An arginine on a surface loop of bacterial 8-oxo-dGTP diphosphatase marks this site, where it hydrogen-bonds to the backbone of an antibody Fv's CDR-H3. All structures here are predicted, and every binding outcome is computed from them rather than measured.

Target: MPPLIVTAAIIEEQGRFLVTRRPDDCRHAGLWEFPGGKLEDGEAPEQALIRELREELDLDIEVAGIVDVLHHRYDWGAILLLAYRARILGGRIRHLGVAEHRWVRPDEMLALPFLPADAPLVRKLAGT

Starting Fv: VH: EVQLVQSGAEVKKPGASVKVSCKASGYTFTDHYIHWVRQAPGQGLEWIGGIYAKLGLIKYRQKFQGRVTMTADTSTSTVYMELSSLRSEDTAVYYCARLDGFSPDIDGLASFGVWGQGTLVTVSS VL: DVQVTQSPSSLSASVGDRVTITCRSSQSYKRRSGKNHLSWYLHKPGKAPQLLIYEVSKRLSGVPDRFSGSGSGTDFTLTISSLQPEDFATYYCMQTYPYTRTFGQGTKVEIK

Backbone model:
């Protein structure tokens, strides 16, 4: 089985990164992640990321370059995480598909319990 | 194999407290919520609350706020539910249940996939 | 509080009959994936409840294909296409919301 393709947005403003906490009624409930989601049929990764930020947070974003590509295997399946640099073009954060959001410094990120798949990206962004 | 094994039946007087244990095995204990559900005689199932030991997250149904306390001991992979100020209406079978995702999907919804055997708590004077 | 109502409260049927149980919630709730968070459980006296259907219509592994779930929004249905002797039990739907989980009151299915 090919891995599930998942996109993530790395959005930095004033030295802080946008991170979100997963809802309490889904897989990996309560863990932190970078906002994003899986591709739907016929989508390019950048299209999926723009759609997901609108759906989850009511944000309009511009997608820039890739930051990293990370493979991770969970007990339920594997994912290929495509992390993109992105910028907010407009909108106000609303919690439409997430339990919580925070703007966190890199040192604060290291103290948050992230999804295992996102942990290497957290370490990269924090300089470790 | 994933299992939840609960403590034995309890008989209590009104005004007392009861503490029911749920010992988990066959998986990484801290990776899942454990919830509690009860059924009083002649009644349906009723959700009480849940605990996620990894993050220390706890939710109680509003009806039970102030009377229920859920704790976890990660060294023994055990969840406890304590119900205080017991009344005859609290006579029920109490179940623990593990919250599971089943779809091969990061966005899969979670449901109660594994249940303990139940613990009868009888409150009588 | 969110209310979840099942219909009927009980029924009697013969082996081979088609059985339909409905579940109505007072509010619609969809998750970010577009999925309704509704599940169905089977409960027999002296046994723990068992999950049958998750995400409205998906059968848990090992559940016979005579069980099917459907619906959307606030209205959901469990169907048993050909009732078997082992299917007598009480059936519960459960709606999950951000702050609570609510079971329907249950439907007792008796075999004639």

Numbering is sequential along each chain. Binder residues carry H: (heavy) or L: (light), and target residues have no prefix. Each trial is compared with the parent sequence, the best design so far.

In the starting model, the arginine, R27, bonds to the backbones of H:G101, H:S103, H:D105 and H:G108. Nearby, D25 meets L:R31, L:H37, L:T96 and H:A110, while D24 pairs with H:K59. H:I106 rests against L4 and W76.

After L:P98V, the binder is predicted to hold the target far more loosely than the parent sequence does. This CDR-L3 proline has no consistent target contact, and the valine cannot be placed reliably, so the contacts do not explain the loss.

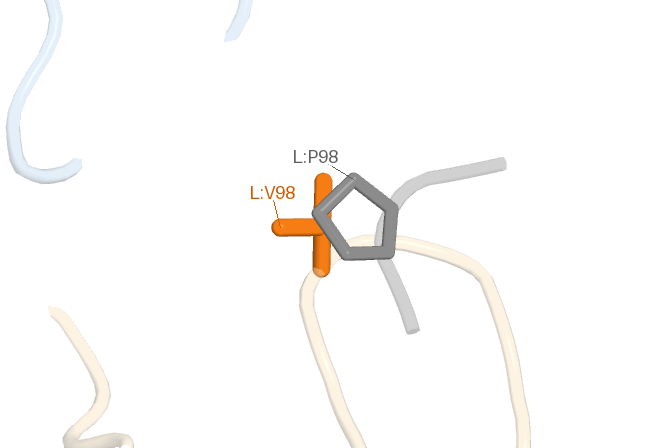
L:P98V is shown with no target residue near enough to draw; close-ups colour the old side chain gray, the new one orange and target residues blue. Throughout, dashed lines are the polar contacts of just the one model drawn; the description keeps to bonds found in a majority of the models.

H:D105S+H:L109I is a large predicted regression from the parent sequence. H:D105 forms a salt bridge with K38, whereas H:L109 only grazes D25 and C26. Serine cannot supply that charge, a plausible cost, but the variant's pose is uncertain and neither swap is isolated.

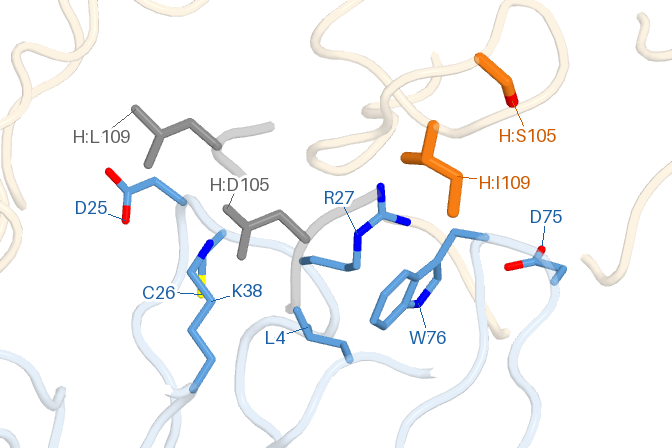
H:D105S+H:L109I is overlaid on the parent pose, near D25, C26, R27 and K38.

The next trial evaluates H:I106R+L:R31N, a far looser binder in the model. The swaps put a charge where H:I106 meets hydrophobic L4 and W76, and remove the charge that pairs L:R31 with D25. Either could hurt, though no dependable pose shows how.

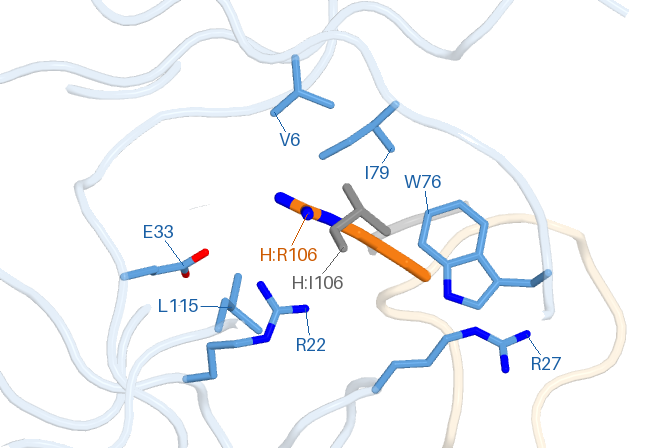
H:I106R is shown with V6, R22, R27, W76 and I79.

Carrying H:F102Y+L:R32F, the modelled complex appears much less stable. H:F102 lies at the edge of R27, and L:R32 brushes E55 and G97. Losing a positive charge near an acidic surface may matter, but such light contacts and an unresolved pose leave the cause open.

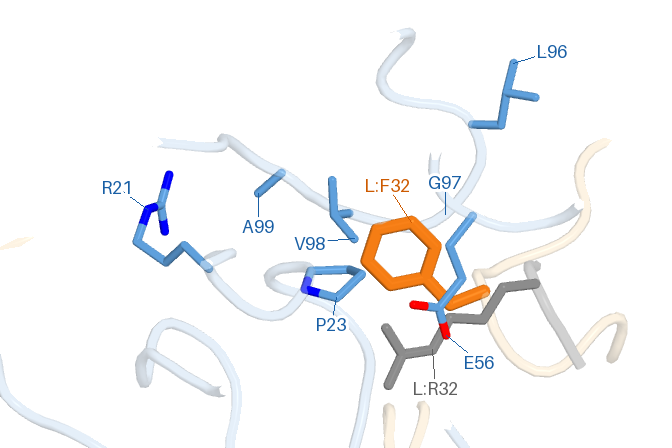
L:R32F is overlaid on the parent pose, beside P23, E56 and G97.

After H:Y33F+H:L109G, the expected hold on the target is far weaker. H:Y33, which rests on A29, loses its hydroxyl, and H:L109 loses its side chain beside D25 and C26. Glycine may make CDR-H3 too flexible, but the new contacts are unknown and the effects cannot be separated.

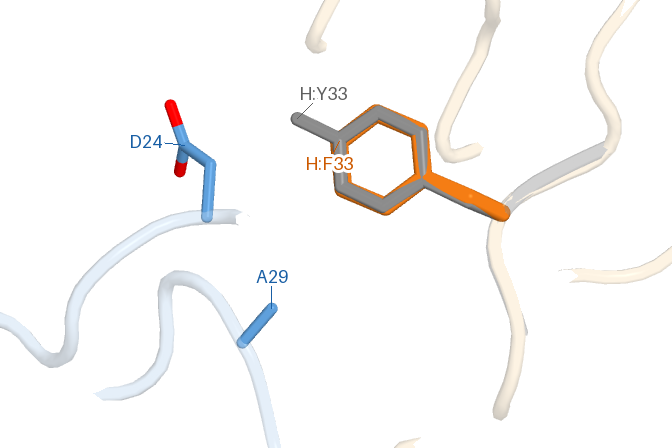
H:Y33F is overlaid on the parent pose, with D24 and A29.

L:R31Y alone is a computed step down from the parent sequence. The arginine lies against P23 and forms a salt bridge with D25. Tyrosine, which has no reliable placement, offers bulk without charge, suggesting that pairing with the aspartate matters at this CDR-L1 position.

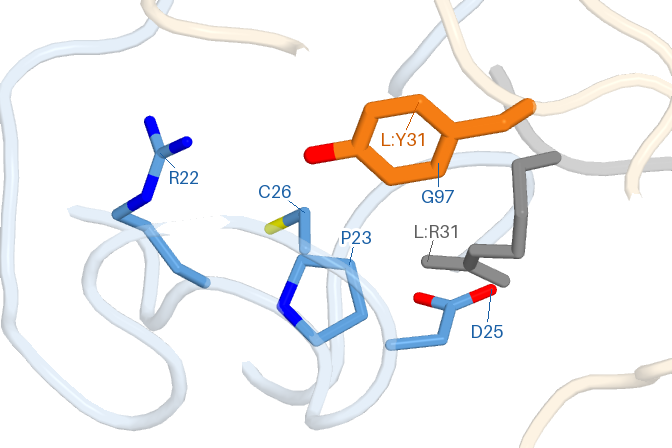
L:R31Y is shown among R22, P23, D25, C26 and G97.

With H:P104E under evaluation, the prediction is a looser binder than the parent sequence. The proline only skims W76, and the glutamate's position is uncertain. Because proline restricts the backbone, its value may lie in shaping the stretch of CDR-H3 that bonds to R27.

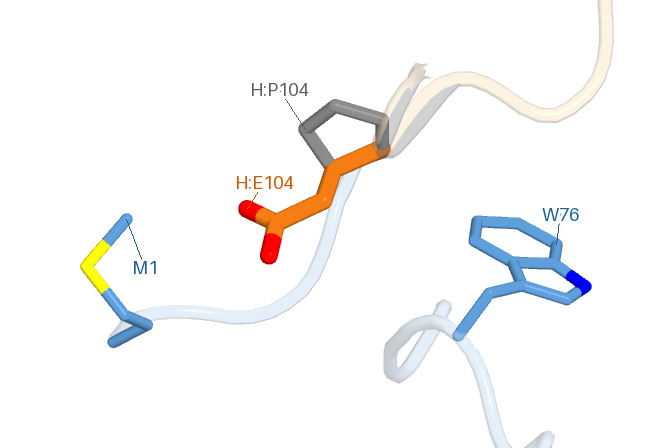
H:P104E is shown near M1 and W76.

Carrying H:S103D+L:H37N, the predicted complex appears less stable. In the parent sequence, H:S103 bonds to R27 through its backbone, while L:H37 touches and hydrogen-bonds to D25. The shorter asparagine might fail to reach D25, but no trustworthy pose tests that idea.

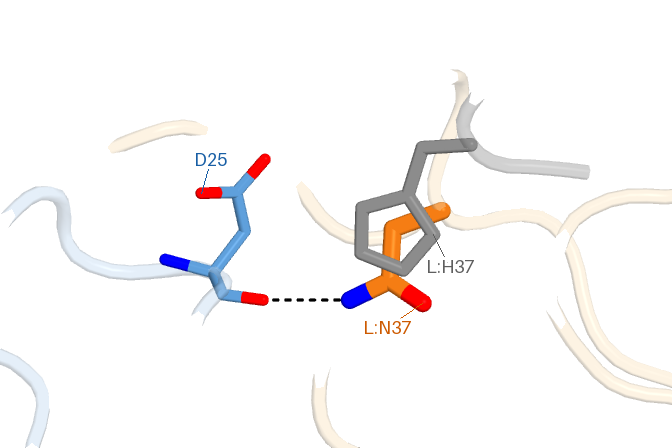
L:H37N is shown beside D25.

After H:F102Q+L:R31K, the binder is modelled as holding on much more loosely, with no settled pose. Lysine keeps the charge that pairs with D25 but lacks arginine's reach and flat, hydrogen-bonding head. Glutamine removes an aromatic ring at the margin of R27. Either change could be responsible.

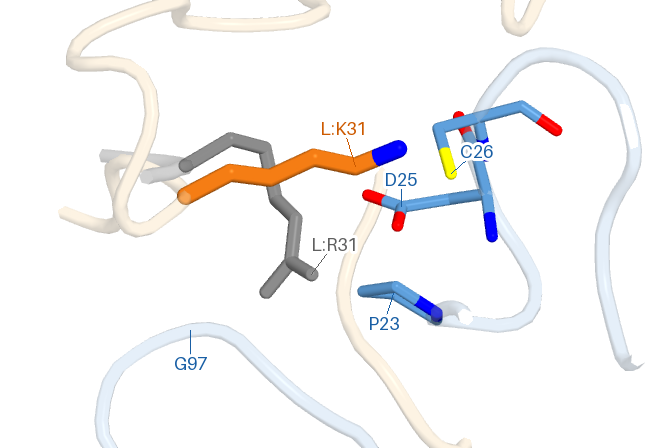
L:R31K is overlaid on the parent pose, with P23, D25, C26 and G97.

H:S103D by itself is a predicted regression, so the earlier loss with L:H37N need not involve the histidine. An acid near R27 might seem attractive, but the existing bond uses the serine's backbone. Aspartate may disturb that geometry, although its placement is unclear.

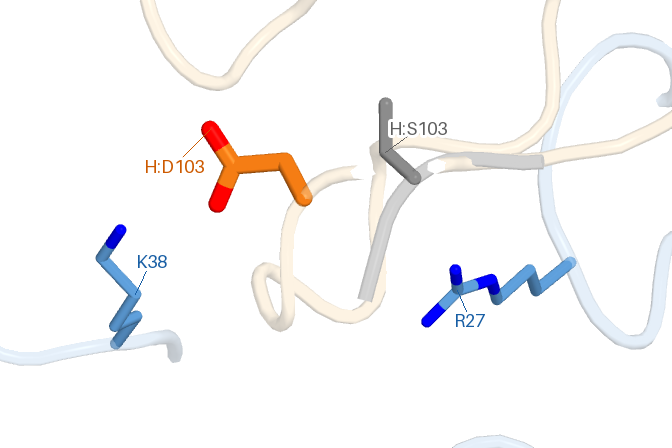
H:S103D is shown with R27 and K38.

The trial of H:D105N+H:I106D yields a binder computed to be far looser than the parent sequence. Asparagine neutralizes the partner of K38, and aspartate replaces the hydrophobic contact with L4 and W76. The pose is unreliable, but both charged replacements of H:I106 accompany large losses, consistent with a nonpolar preference.

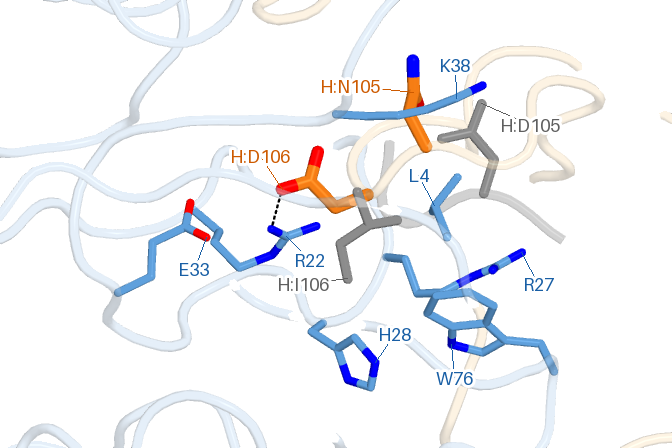
H:D105N+H:I106D is shown with L4, R22, R27, K38 and W76.

With H:G108Y+L:R31N, the complex appears less stable in the prediction. H:G108 bonds backbone to backbone with R27, an approach that a bulky ring could hinder, and L:R31 again loses its charge opposite D25. Neither new residue is placed well enough to apportion the loss.

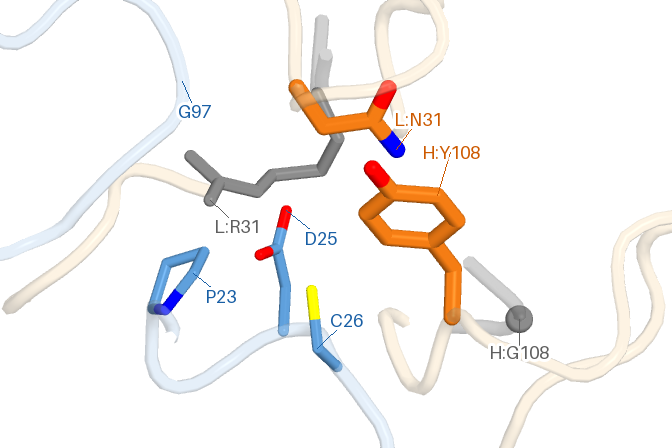
H:G108Y+L:R31N is shown near P23, D25, C26 and G97.

After H:K54F+H:L57S, the predicted grip is far looser. Both CDR-H2 residues are peripheral: H:K54 grazes target L31, and H:L57 brushes R21 and D24. These faint contacts do not account for so large a drop, and the variant's arrangement is undetermined.

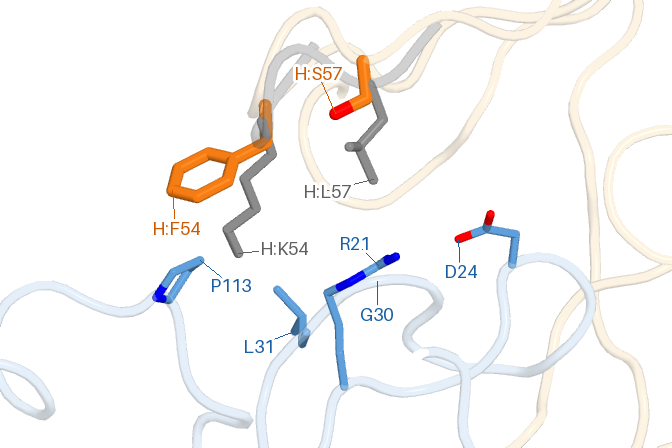
H:K54F+H:L57S is overlaid on the parent pose, with target R21, D24, G30, L31 and P113.

H:L99Y brings essentially no predicted change from the parent sequence. The leucine scarcely reaches D24, whereas tyrosine lies against D25, and L:Y29 gains a hydrogen bond to D25. The added contacts bring no clear advantage, and the starting design remains the parent sequence.

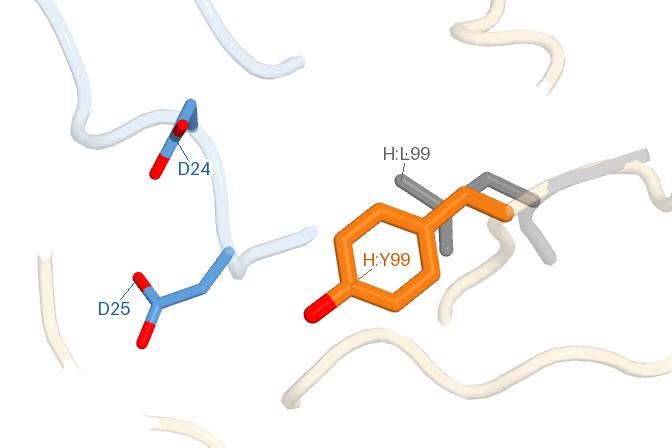
H:L99Y is shown beside D24 and D25.

When H:G101V is evaluated, the result is a far tighter predicted binder. Glycine offers R27 a backbone hydrogen bond, while valine instead packs against it, and H:A110 shifts its packing from C26 to D25. The small branched side chain probably supports the arginine with nonpolar surface and may stiffen CDR-H3. This variant becomes the parent sequence.

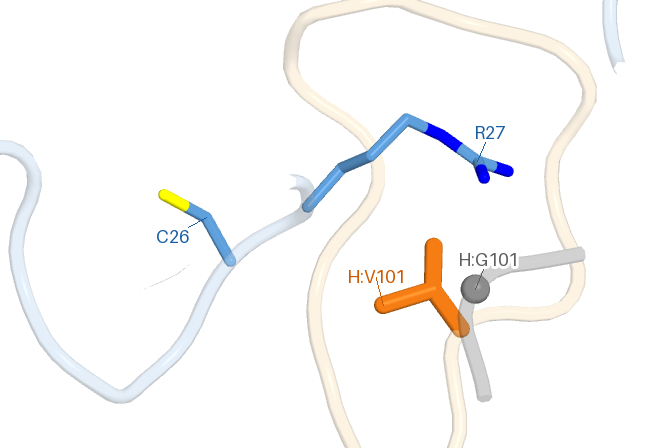
H:G101V is shown with C26 and R27.

Carrying L:P98V+L:Y99E as well, the modelled complex appears more stable than that of the new parent sequence, and both swaps are kept. L:P98 only grazes D24, whereas L:V98 rests on P23. L:Y99 has no consistent contact, whereas L:E99 meets P23, D24 and A99 and hydrogen-bonds to the D24 backbone, despite the nearby like charge.

Elsewhere, H:H35 gains a hydrogen bond to D24, H:L99 closes against D24, and H:D107 settles against K38. The H:D105 salt bridge to K38, the H:I106 backbone bond to R22 and the packing of L:R31 on P23 are lost. Since L:P98V alone fares far worse in the starting design, its effect seems to depend on L:Y99E, H:G101V or both; it may also be a cost that the glutamate outweighs.

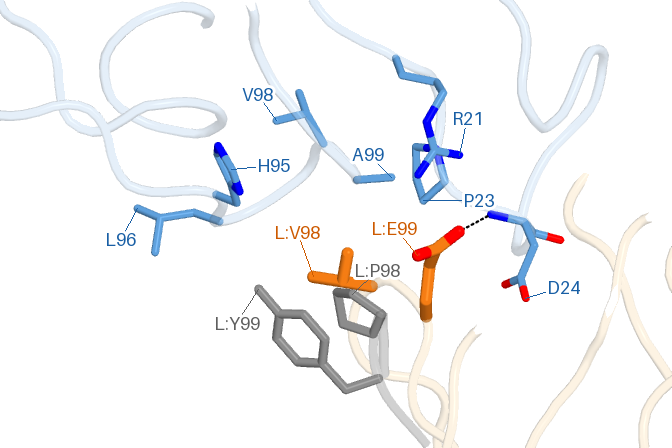
L:P98V+L:Y99E is shown with R21, P23, D24 and A99.

The best design overall is H:G101V+L:P98V+L:Y99E, with a confidently modelled interface and far better predicted binding than the start.

Final Fv: VH: EVQLVQSGAEVKKPGASVKVSCKASGYTFTDHYIHWVRQAPGQGLEWIGGIYAKLGLIKYRQKFQGRVTMTADTSTSTVYMELSSLRSEDTAVYYCARLDVFSPDIDGLASFGVWGQGTLVTVSS VL: DVQVTQSPSSLSASVGDRVTITCRSSQSYKRRSGKNHLSWYLHKPGKAPQLLIYEVSKRLSGVPDRFSGSGSGTDFTLTISSLQPEDFATYYCMQTYVETRTFGQGTKVEIK

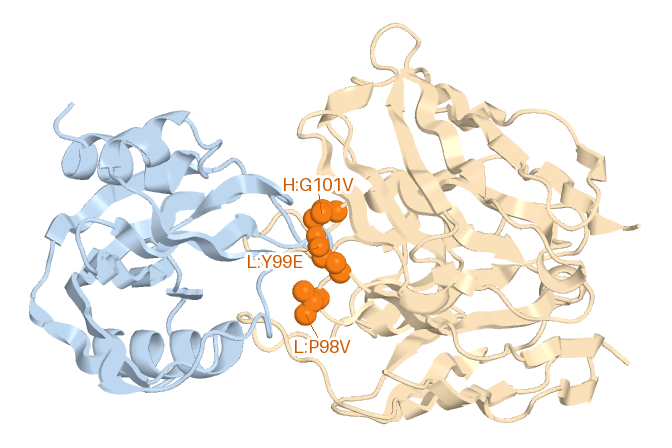
The whole final complex shows the target in pale blue, the binder in pale orange and the side chains that differ from the start as orange spheres.

The predictions favor a binder that surrounds the target loop from P23 to R27. At R27, they favor backbone hydrogen bonds from H:S103, H:D105 and H:G108, together with a small hydrophobic side chain, H:V101, the only gain traced to a single swap. At D25, they favor the positive charge of L:R31 and hydrogen bonds from L:H37 and L:Y29. D24 takes a similar combination from L:R101 and H:H35 in the final model, while L:V98 and L:E99 together cover P23.

Beyond that loop, the favored design keeps hydrophobic H:I106 on L4 and W76, H:L55 on G30 and P113, an acid opposite K38 (finally H:D107), and basic L:R32 paired with E33. The predictions argue against acids in place of H:S103 or H:P104, tyrosine in place of L:R31, and L:P98V on its own. Charging H:I106, neutralizing H:D105 and enlarging H:G108 also look unfavorable, although that evidence comes only from paired swaps.